# Mutating an antibody Fv against Armatimonadota bacterium acylphosphatase

Target acylphosphatase: MSSIIYRATIVVIGRVQGVGFRYWTVAEVHALRLPVTGTVRNQADGSVEVVAESADRSAIEQLLARLATGPGLARVDAVHPIYESSVERRYTDFKVSF

Starting Fv, numbered sequentially along each chain: VH: EVKLQESGAELVKPGASVKLSCKASGYTFTKYDMDWVKQRPGQGLEWIGNIFPKKGLTNYNEKFKNKATLTVDTSSSTAYMQLSSLTSDDSAVYYCARGLLIVSLGLSYYMDFWGQGTSVTVSS VL: DIVMTQSQKFMSTSVGDRVSITCKASQNVDNRVSWYQQKPGKSPKPLIYWASNRATGVPDRFTGSRSGTDFTLTISNVQSEDLADYFCEQSFFGSMTFGAGTKLELK

Modelled complex:
Amino acid sequence: MSSIIYRATIVVIGRVQGVGFRYWTVAEVHALRLPVTGTVRNQADGSVEVVAESADRSAIEQLLARLATGPGLARVDAVHPIYESSVERRYTDFKVSF
Amino acid sequence: EVKLQESGAELVKPGASVKLSCKASGYTFTKYDMDWVKQRPGQGLEWIGNIFPKKGLTNYNEKFKNKATLTVDTSSSTAYMQLSSLTSDDSAVYYCARGLLIVSLGLSYYMDFWGQGTSVTVSS
Amino acid sequence: DIVMTQSQKFMSTSVGDRVSITCKASQNVDNRVSWYQQKPGKSPKPLIYWASNRATGVPDRFTGSRSGTDFTLTISNVQSEDLADYFCEQSFFGSMTFGAGTKLELK
Repeated sequence: MSSIIYRATIVVIGRVQGVGFRYWTVAEVHALRLPVTGTVRNQADGSVEVVAESADRSAIEQLLARLATGPGLARVDAVHPIYESSVERRYTDFKVSF
Repeated sequence: EVKLQESGAELVKPGASVKLSCKASGYTFTKYDMDWVKQRPGQGLEWIGNIFPKKGLTNYNEKFKNKATLTVDTSSSTAYMQLSSLTSDDSAVYYCARGLLIVSLGLSYYMDFWGQGTSVTVSS
Repeated sequence: DIVMTQSQKFMSTSVGDRVSITCKASQNVDNRVSWYQQKPGKSPKPLIYWASNRATGVPDRFTGSRSGTDFTLTISNVQSEDLADYFCEQSFFGSMTFGAGTKLELK
């Protein structure tokens, strides 16, 4: 039986586009060795969307805490996660998407 | 000052629906989540779900996914909760509460301001 | 579902006493526990967030602590206005659940 996979779709609001946010996010996942797959992308409304999947809910929460800080040029005004349990894993790595 | 003003008490029949309102003032409505909590004597407090008004994004307690629907009207700074297919188990006080996510302290989420509560009584 | 257990439904105390109200999580919830006070006929008010931080305006006689999955609200020098129901609440991974509450009463 496969492990239960959890997903959070995290909306990051603020001055978060054009400040290296997406590539910083990928770097944070790798530097912290988080067992998280997913994607990060810009949204048309100026927000950044991060999708994070893992069997480890604490790893997703750790990423969420980092997203609330953001890279040095960002101003994060809010982060809003939408949580799902028992999903089929959609991602095999953690990458920027466009 | 932050205020959450909830709608008045409801007396409704089984099988009906009811729509409760929560009007916010004293802060920027679209910057905070709005949470809804059910309280029955002897069963304590139950979190129903929350909504982020700026984007209409919702999280629901699984127990309430088919019972409650959360919406907002940002132009009037008002949150709504509709309860459907009412039964006697739905008789309770319902609170709206402002949700605050404190990221500098590791993602602490708590409800810092609460409405006065709306009593819903379902009777035959 | 994460269950928050407050094993004491009632606690009797006297003004000036020190009282501890306990709450046990059914699994690791990190420090994502808050405490609320509710007086009769009133809505809840936050006391503690992140296991040990006082919410704005809360007197320093209220303290929160954690040991593993055991969480404690301690009220030192109990005042008559502290007689209320107390609820713990966890918020791990967006799954919010409350304890059943502990009523603090005068002897």

All structures and outcomes here were predicted by computer, and none was measured in an experiment.

## Hydrophobic contacts around the rim

The modeled complex suggested that isoleucine in place of heavy-chain Val103 left binding about the same as in the starting design, which remained the template (the best design so far). Both CDR-H3 side chains rested against target Ala68, and isoleucine also reached target Ala78, to no evident benefit.

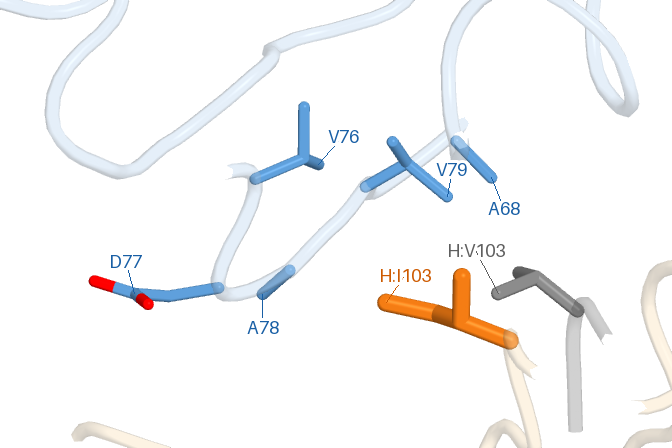
Isoleucine (orange) in place of heavy-chain Val103 (gray), with target Ala68 and Ala78 among the blue residues. Dashes in these pictures mark polar contacts in a single prediction; the discussion ignores those that don't recur across predictions.

Leucine in place of light-chain Phe92 seemed very unfavorable to predicted binding and was dropped. The CDR-L3 ring had lain against Arg57 and Ser58 on the target's helix, whereas leucine made no lasting contact. It probably lacked the reach and flat face to cover that surface.

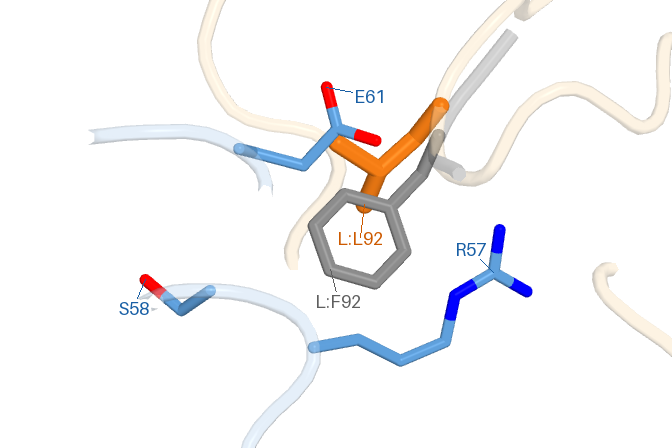
Leucine in place of light-chain Phe92, near target Arg57, Ser58 and Glu61.

## The heavy chain along the target's strands

With isoleucine in place of heavy-chain Leu57, affinity was expected to fall sharply, so the template stood. This CDR-H2 position kept target Ile82 and gained Val11, but heavy-chain Lys55 and Asn59 lost their packing against target Val11 and Ile82, respectively. Isoleucine branches close to the backbone and may have displaced its neighbors.

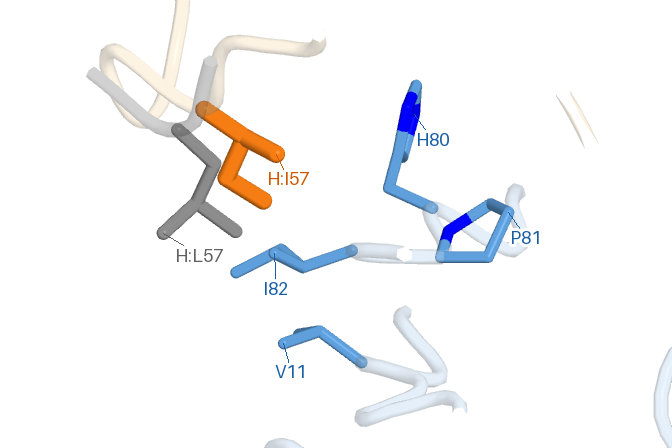
Isoleucine in place of heavy-chain Leu57, near target Val11 and Ile82.

The model suggested that serines in place of heavy-chain Asp33 and Lys54, with glycine in place of heavy-chain Asn59, loosened binding. None was kept. Ser54 took over from Asp33 as a hydrogen-bond partner of target His80, while heavy-chain Phe52 traded target Ile13 for Pro81. Glycine gave up Asn59's contact with target Ile82 and its hydrogen bonding to the backbone of Pro81 and Tyr83. That loss was a plausible cause, although the mutations were not tested separately.

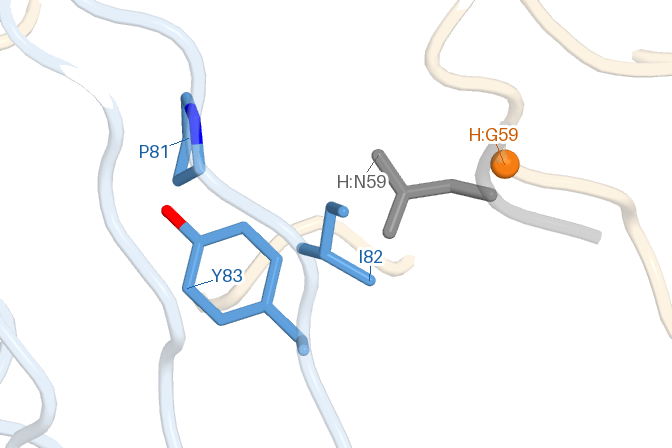
Glycine in place of heavy-chain Asn59, near target Pro81, Ile82 and Tyr83.

Glutamine in place of heavy-chain Leu101 appeared favorable to predicted binding, and this variant became the template. Leucine had simply leaned on target Val79. Glutamine kept that contact and hydrogen-bonded to the valine's backbone, suggesting that an amide suited the exposed polar groups of this strand. Heavy-chain Leu107 also shifted from target Ala65 to Ala68 and Val79, and light-chain Phe92 picked up target Glu61.

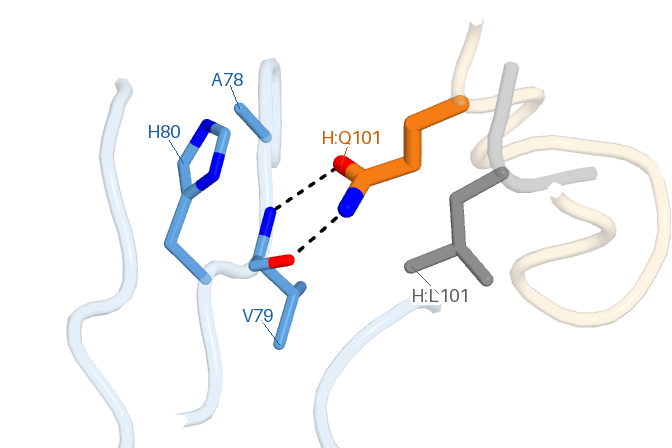
Glutamine in place of heavy-chain Leu101, near target Ala78, Val79 and His80.

## The CDR3 loops between helix and strand

With leucine in place of light-chain Phe93, affinity was predicted to decrease, and phenylalanine stayed. The ring had spanned target Tyr6, Arg57, Ile60, Glu61 and Tyr83, with its backbone hydrogen-bonded to Glu61. Leucine retained only the packing against Glu61, and light-chain Gln27 and Phe92 let go of target Arg57. This site seemed to need a broad aromatic side chain.

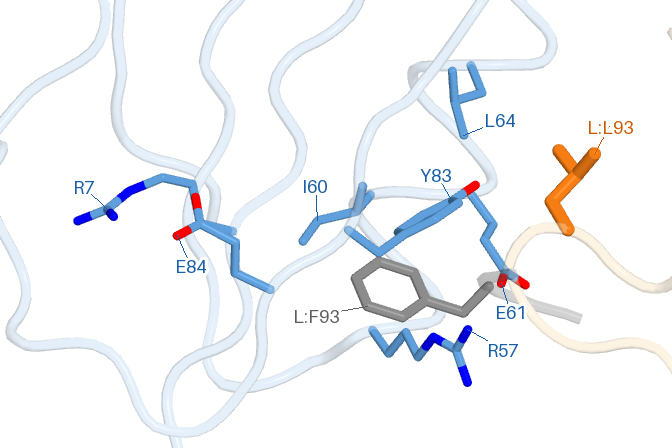
Leucine in place of light-chain Phe93, near target Arg57, Ile60, Glu61 and Tyr83.

The next variant put glutamate in place of heavy-chain Gln101, arginine in place of heavy-chain Leu107 and tyrosine in place of light-chain Phe92. Modeling suggested much looser binding, and it was discarded. Glu101 only grazed target Val79 and lost the hydrogen bond, perhaps because a carboxylate cannot donate one. Arg107 left target Leu64, Ala68 and Val79 for Pro81, as might be expected of a charge facing a nonpolar patch. Tyr92 hydrogen-bonded to the backbone of target Ser58 but lost Glu61, whose salt bridge with light-chain Arg32 also broke. No single mutation could be blamed.

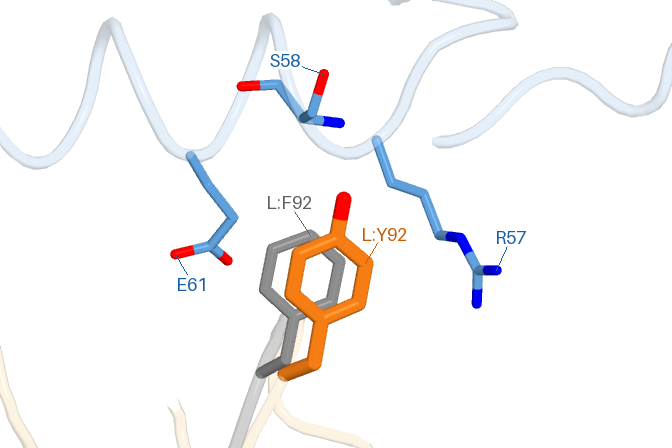
Tyrosine in place of light-chain Phe92, near target Arg57, Ser58 and Glu61.

## CDR-H2 on the sheet

Tyrosine in place of heavy-chain Lys55 seemed inconsequential for predicted binding and was not adopted. Lysine had touched target Val11 and formed a salt bridge with Asp45. Tyrosine covered both residues plus Ile13 and hydrogen-bonded to Asp45, so extra packing may have offset the lost charge pair.

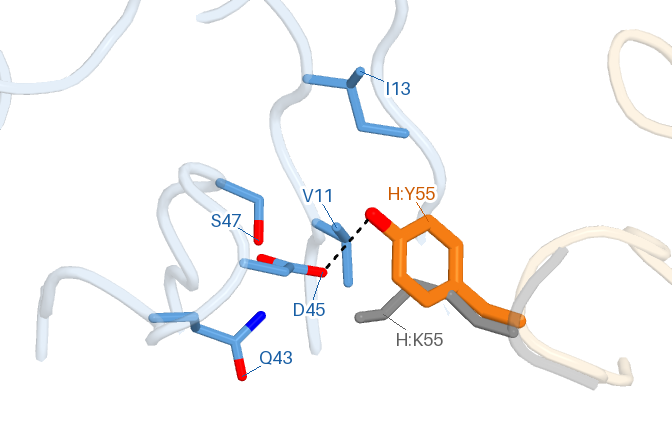
Tyrosine in place of heavy-chain Lys55, near target Val11, Ile13 and Asp45.

With tyrosine in place of heavy-chain Phe52, methionine in place of heavy-chain Leu57 and glycine in place of light-chain Ser91, affinity was expected to increase. All three entered the template. Tyr52 kept the ring's contacts with target Ile13 and His80, while flexible, unbranched Met57 added target Val11 and His80 to the existing Ile82 contact. Light-chain position 91 had no stable target contact before or after, and light-chain Arg32 gained packing against target Glu61. Methionine's wider coverage could have helped, but its share was not isolated.

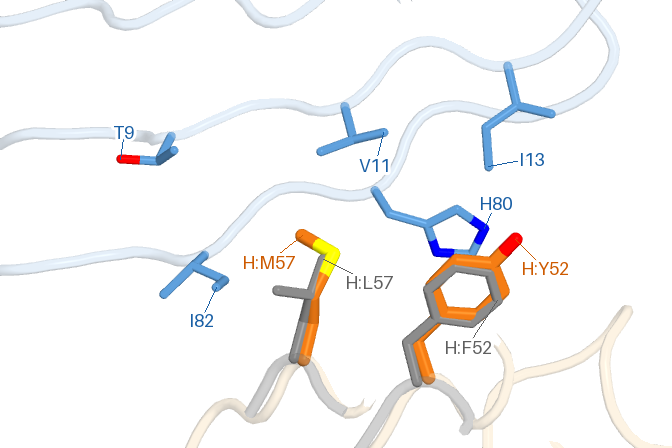
Methionine and tyrosine in place of heavy-chain Leu57 and Phe52, near target Val11, Ile13, His80 and Ile82.

## Aromatic contacts and the surrounding loops

The modeled complex suggested that leucine in place of heavy-chain Tyr52, with isoleucine in place of light-chain Phe93, greatly loosened binding. Both rings stayed in the template. Leu52 held target His80 but lost Ile13, and Ile93 abandoned the ring's entire site for target Pro81. Light-chain Arg32 lost target Glu61, and light-chain Phe92 exchanged target Arg57 for Leu64, which pointed to a shift in how the Fv sat.

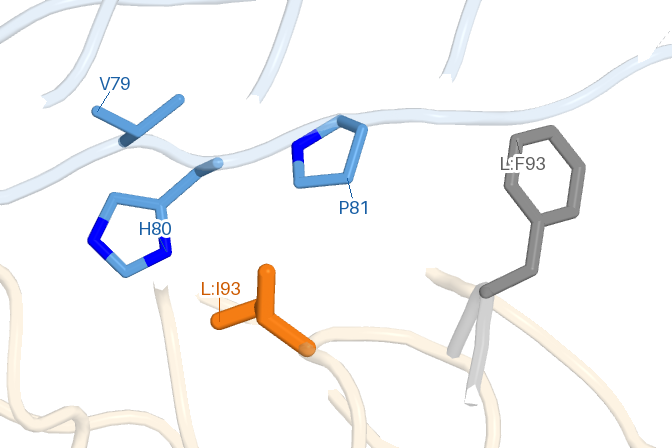
Isoleucine in place of light-chain Phe93, with the old binder superimposed on the new pose near target Val79, His80 and Pro81.

Leucine in place of light-chain Met96 appeared to make little difference to predicted binding, so methionine remained. Neither side chain engaged the target consistently.

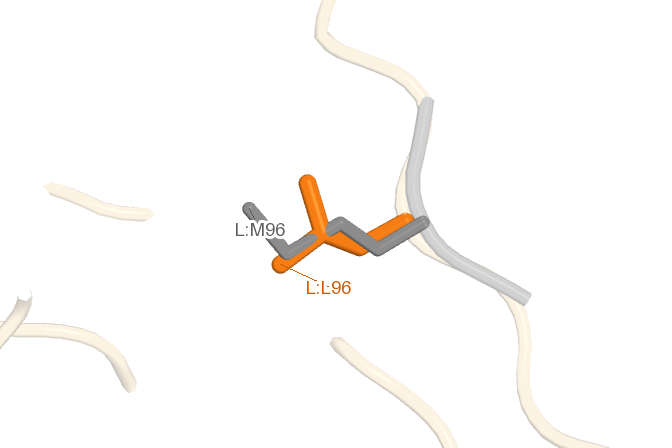
Leucine in place of light-chain Met96, with no target residue close enough to draw.

With alanine in place of heavy-chain Ser108 and asparagine in place of light-chain Asp30, predicted affinity rose, and the pair joined the template. The contacts did not explain why. Neither position touched the target steadily before or after, while heavy-chain Gln101 and light-chain Arg32 lost packing against target Val79 and Glu61, respectively, but kept their polar interactions.

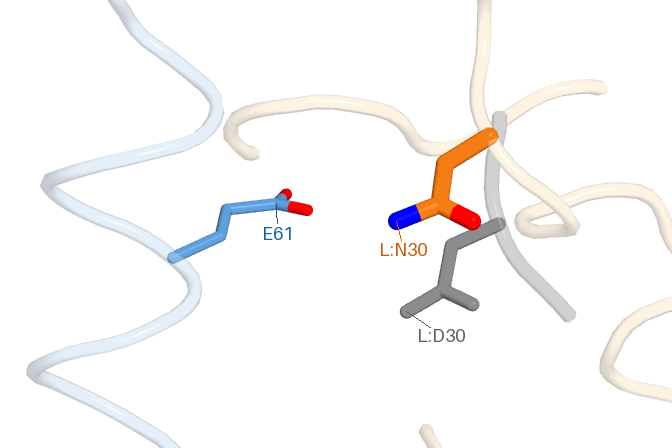
Asparagine in place of light-chain Asp30, with target Glu61.

## The light chain around target Arg57

Modeling suggested that tyrosine in place of light-chain Phe93 did not appreciably change binding, and the template stood. Tyrosine preserved the ring's contacts and added hydrogen bonds to the backbone of target Arg7 and Glu84. These may only have repaid the cost of taking a hydroxyl out of water.

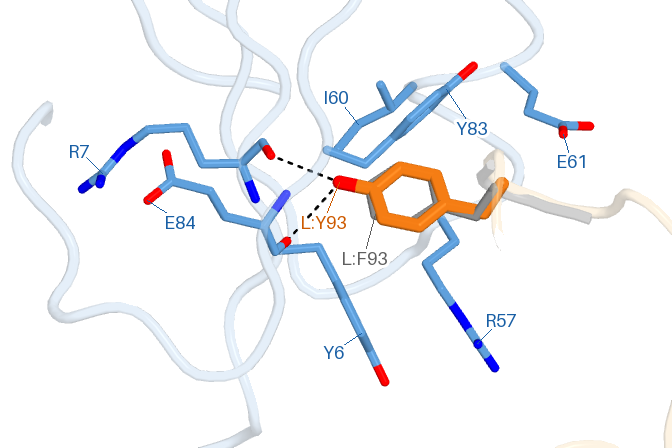
Tyrosine in place of light-chain Phe93, near target Tyr6, Arg7, Tyr83 and Glu84.

Leucine in place of heavy-chain Gly106, with methionine in place of light-chain Phe93, seemed very unfavorable to predicted binding, and neither was kept. Gly106 had brushed target Ala65, and leucine merely brushed Ala68 as well. Met93 reached much of the ring's site but lost target Tyr6 and the hydrogen bond to Glu61. Light-chain Gln27 and Phe92 also lost target Arg57 and Ser58, respectively. Either the missing ring or the loss of glycine's flexibility could have mattered.

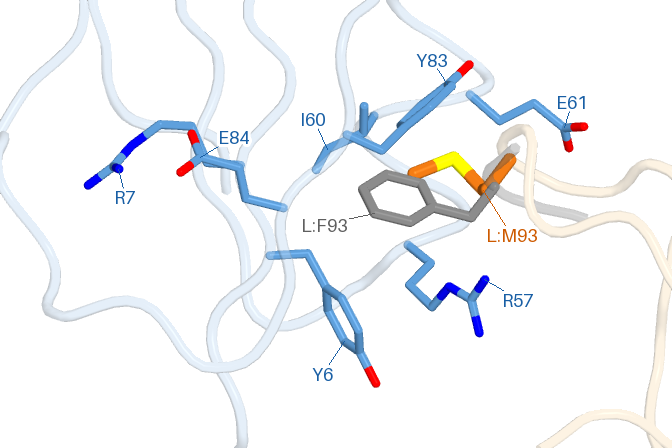
Methionine in place of light-chain Phe93, near target Tyr6, Arg57, Ile60 and Tyr83.

With tyrosine in place of light-chain Gln27, affinity was expected to stay about level, so glutamine remained. A hydrogen bond to target Arg57 gave way to packing against the same residue, apparently an even trade.

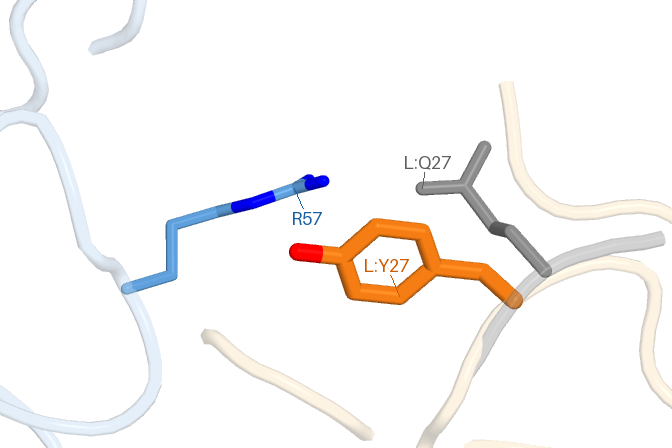
Tyrosine in place of light-chain Gln27, near target Arg57.

Another variant put leucine in place of heavy-chain Val103, arginine in place of light-chain Phe92 and leucine in place of light-chain Phe93. The model suggested looser binding, and it was set aside. Leu103 kept target Ala68 and added Asp77. Arg92 formed a salt bridge with target Glu61, but lost Ser58 and brought its positive charge near Arg57. Leu93 lost target Tyr6 and the hydrogen bond to Glu61. Heavy-chain Gln101 gained a hydrogen bond to target His80, while heavy-chain Tyr52 and Leu107 lost target Ile13 and Ala68, respectively. Leu93 had already fared poorly alone, making it a likely contributor.

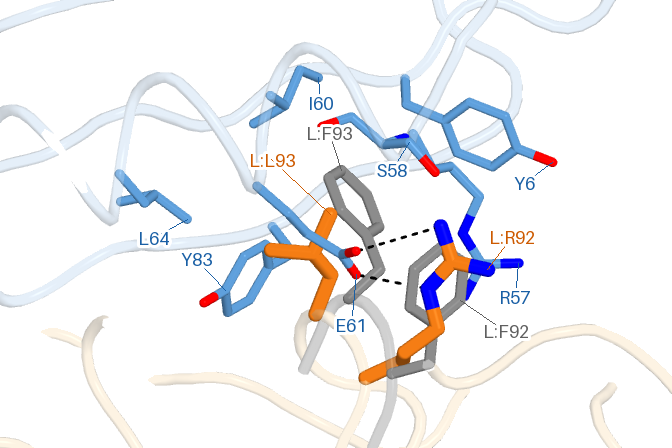
Arginine and leucine in place of light-chain Phe92 and Phe93, near target Tyr6, Arg57, Glu61 and Tyr83.

## The whole interface

The best design carried heavy-chain Tyr52, Met57, Gln101 and Ala108 with light-chain Asn30 and Gly91, and was predicted to bind far better than the starting Fv.

Its sequence: VH: EVKLQESGAELVKPGASVKLSCKASGYTFTKYDMDWVKQRPGQGLEWIGNIYPKKGMTNYNEKFKNKATLTVDTSSSTAYMQLSSLTSDDSAVYYCARGLQIVSLGLAYYMDFWGQGTSVTVSS VL: DIVMTQSQKFMSTSVGDRVSITCKASQNVNNRVSWYQQKPGKSPKPLIYWASNRATGVPDRFTGSRSGTDFTLTISNVQSEDLADYFCEQGFFGSMTFGAGTKLELK

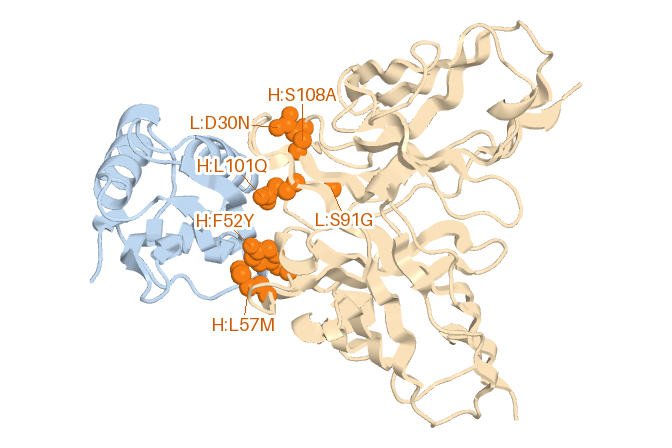
The final complex, with the target pale blue, the Fv pale orange and the mutated side chains as orange spheres.

On the light chain, the predictions favored aromatic rings: phenylalanine at 92 over target Arg57 and Ser58, and phenylalanine or tyrosine at 93 against target Tyr6, Ile60 and Tyr83. Beside them, light-chain Arg32 paired with target Glu61.

On the heavy chain, they favored amides at 59 and 101 to hydrogen-bond with the target backbone from Val79 to Tyr83, with the clearest evidence at 101. The best design also had heavy-chain Asp33 bonded to target His80, a ring at 52 and methionine at 57 covering the sheet, and leucine at 107 on the target's nonpolar Leu64, Ala68 and Val79 patch.

The predictions argued against leucine at light-chain 92 or 93 and isoleucine at heavy-chain 57. Less certainly, since these came in combinations, they disfavored other nonaromatic residues at light-chain 93 and new charges at heavy-chain 101 and 107 or light-chain 92. Extra contacts at heavy-chain 55 or 103 brought no clear predicted gain.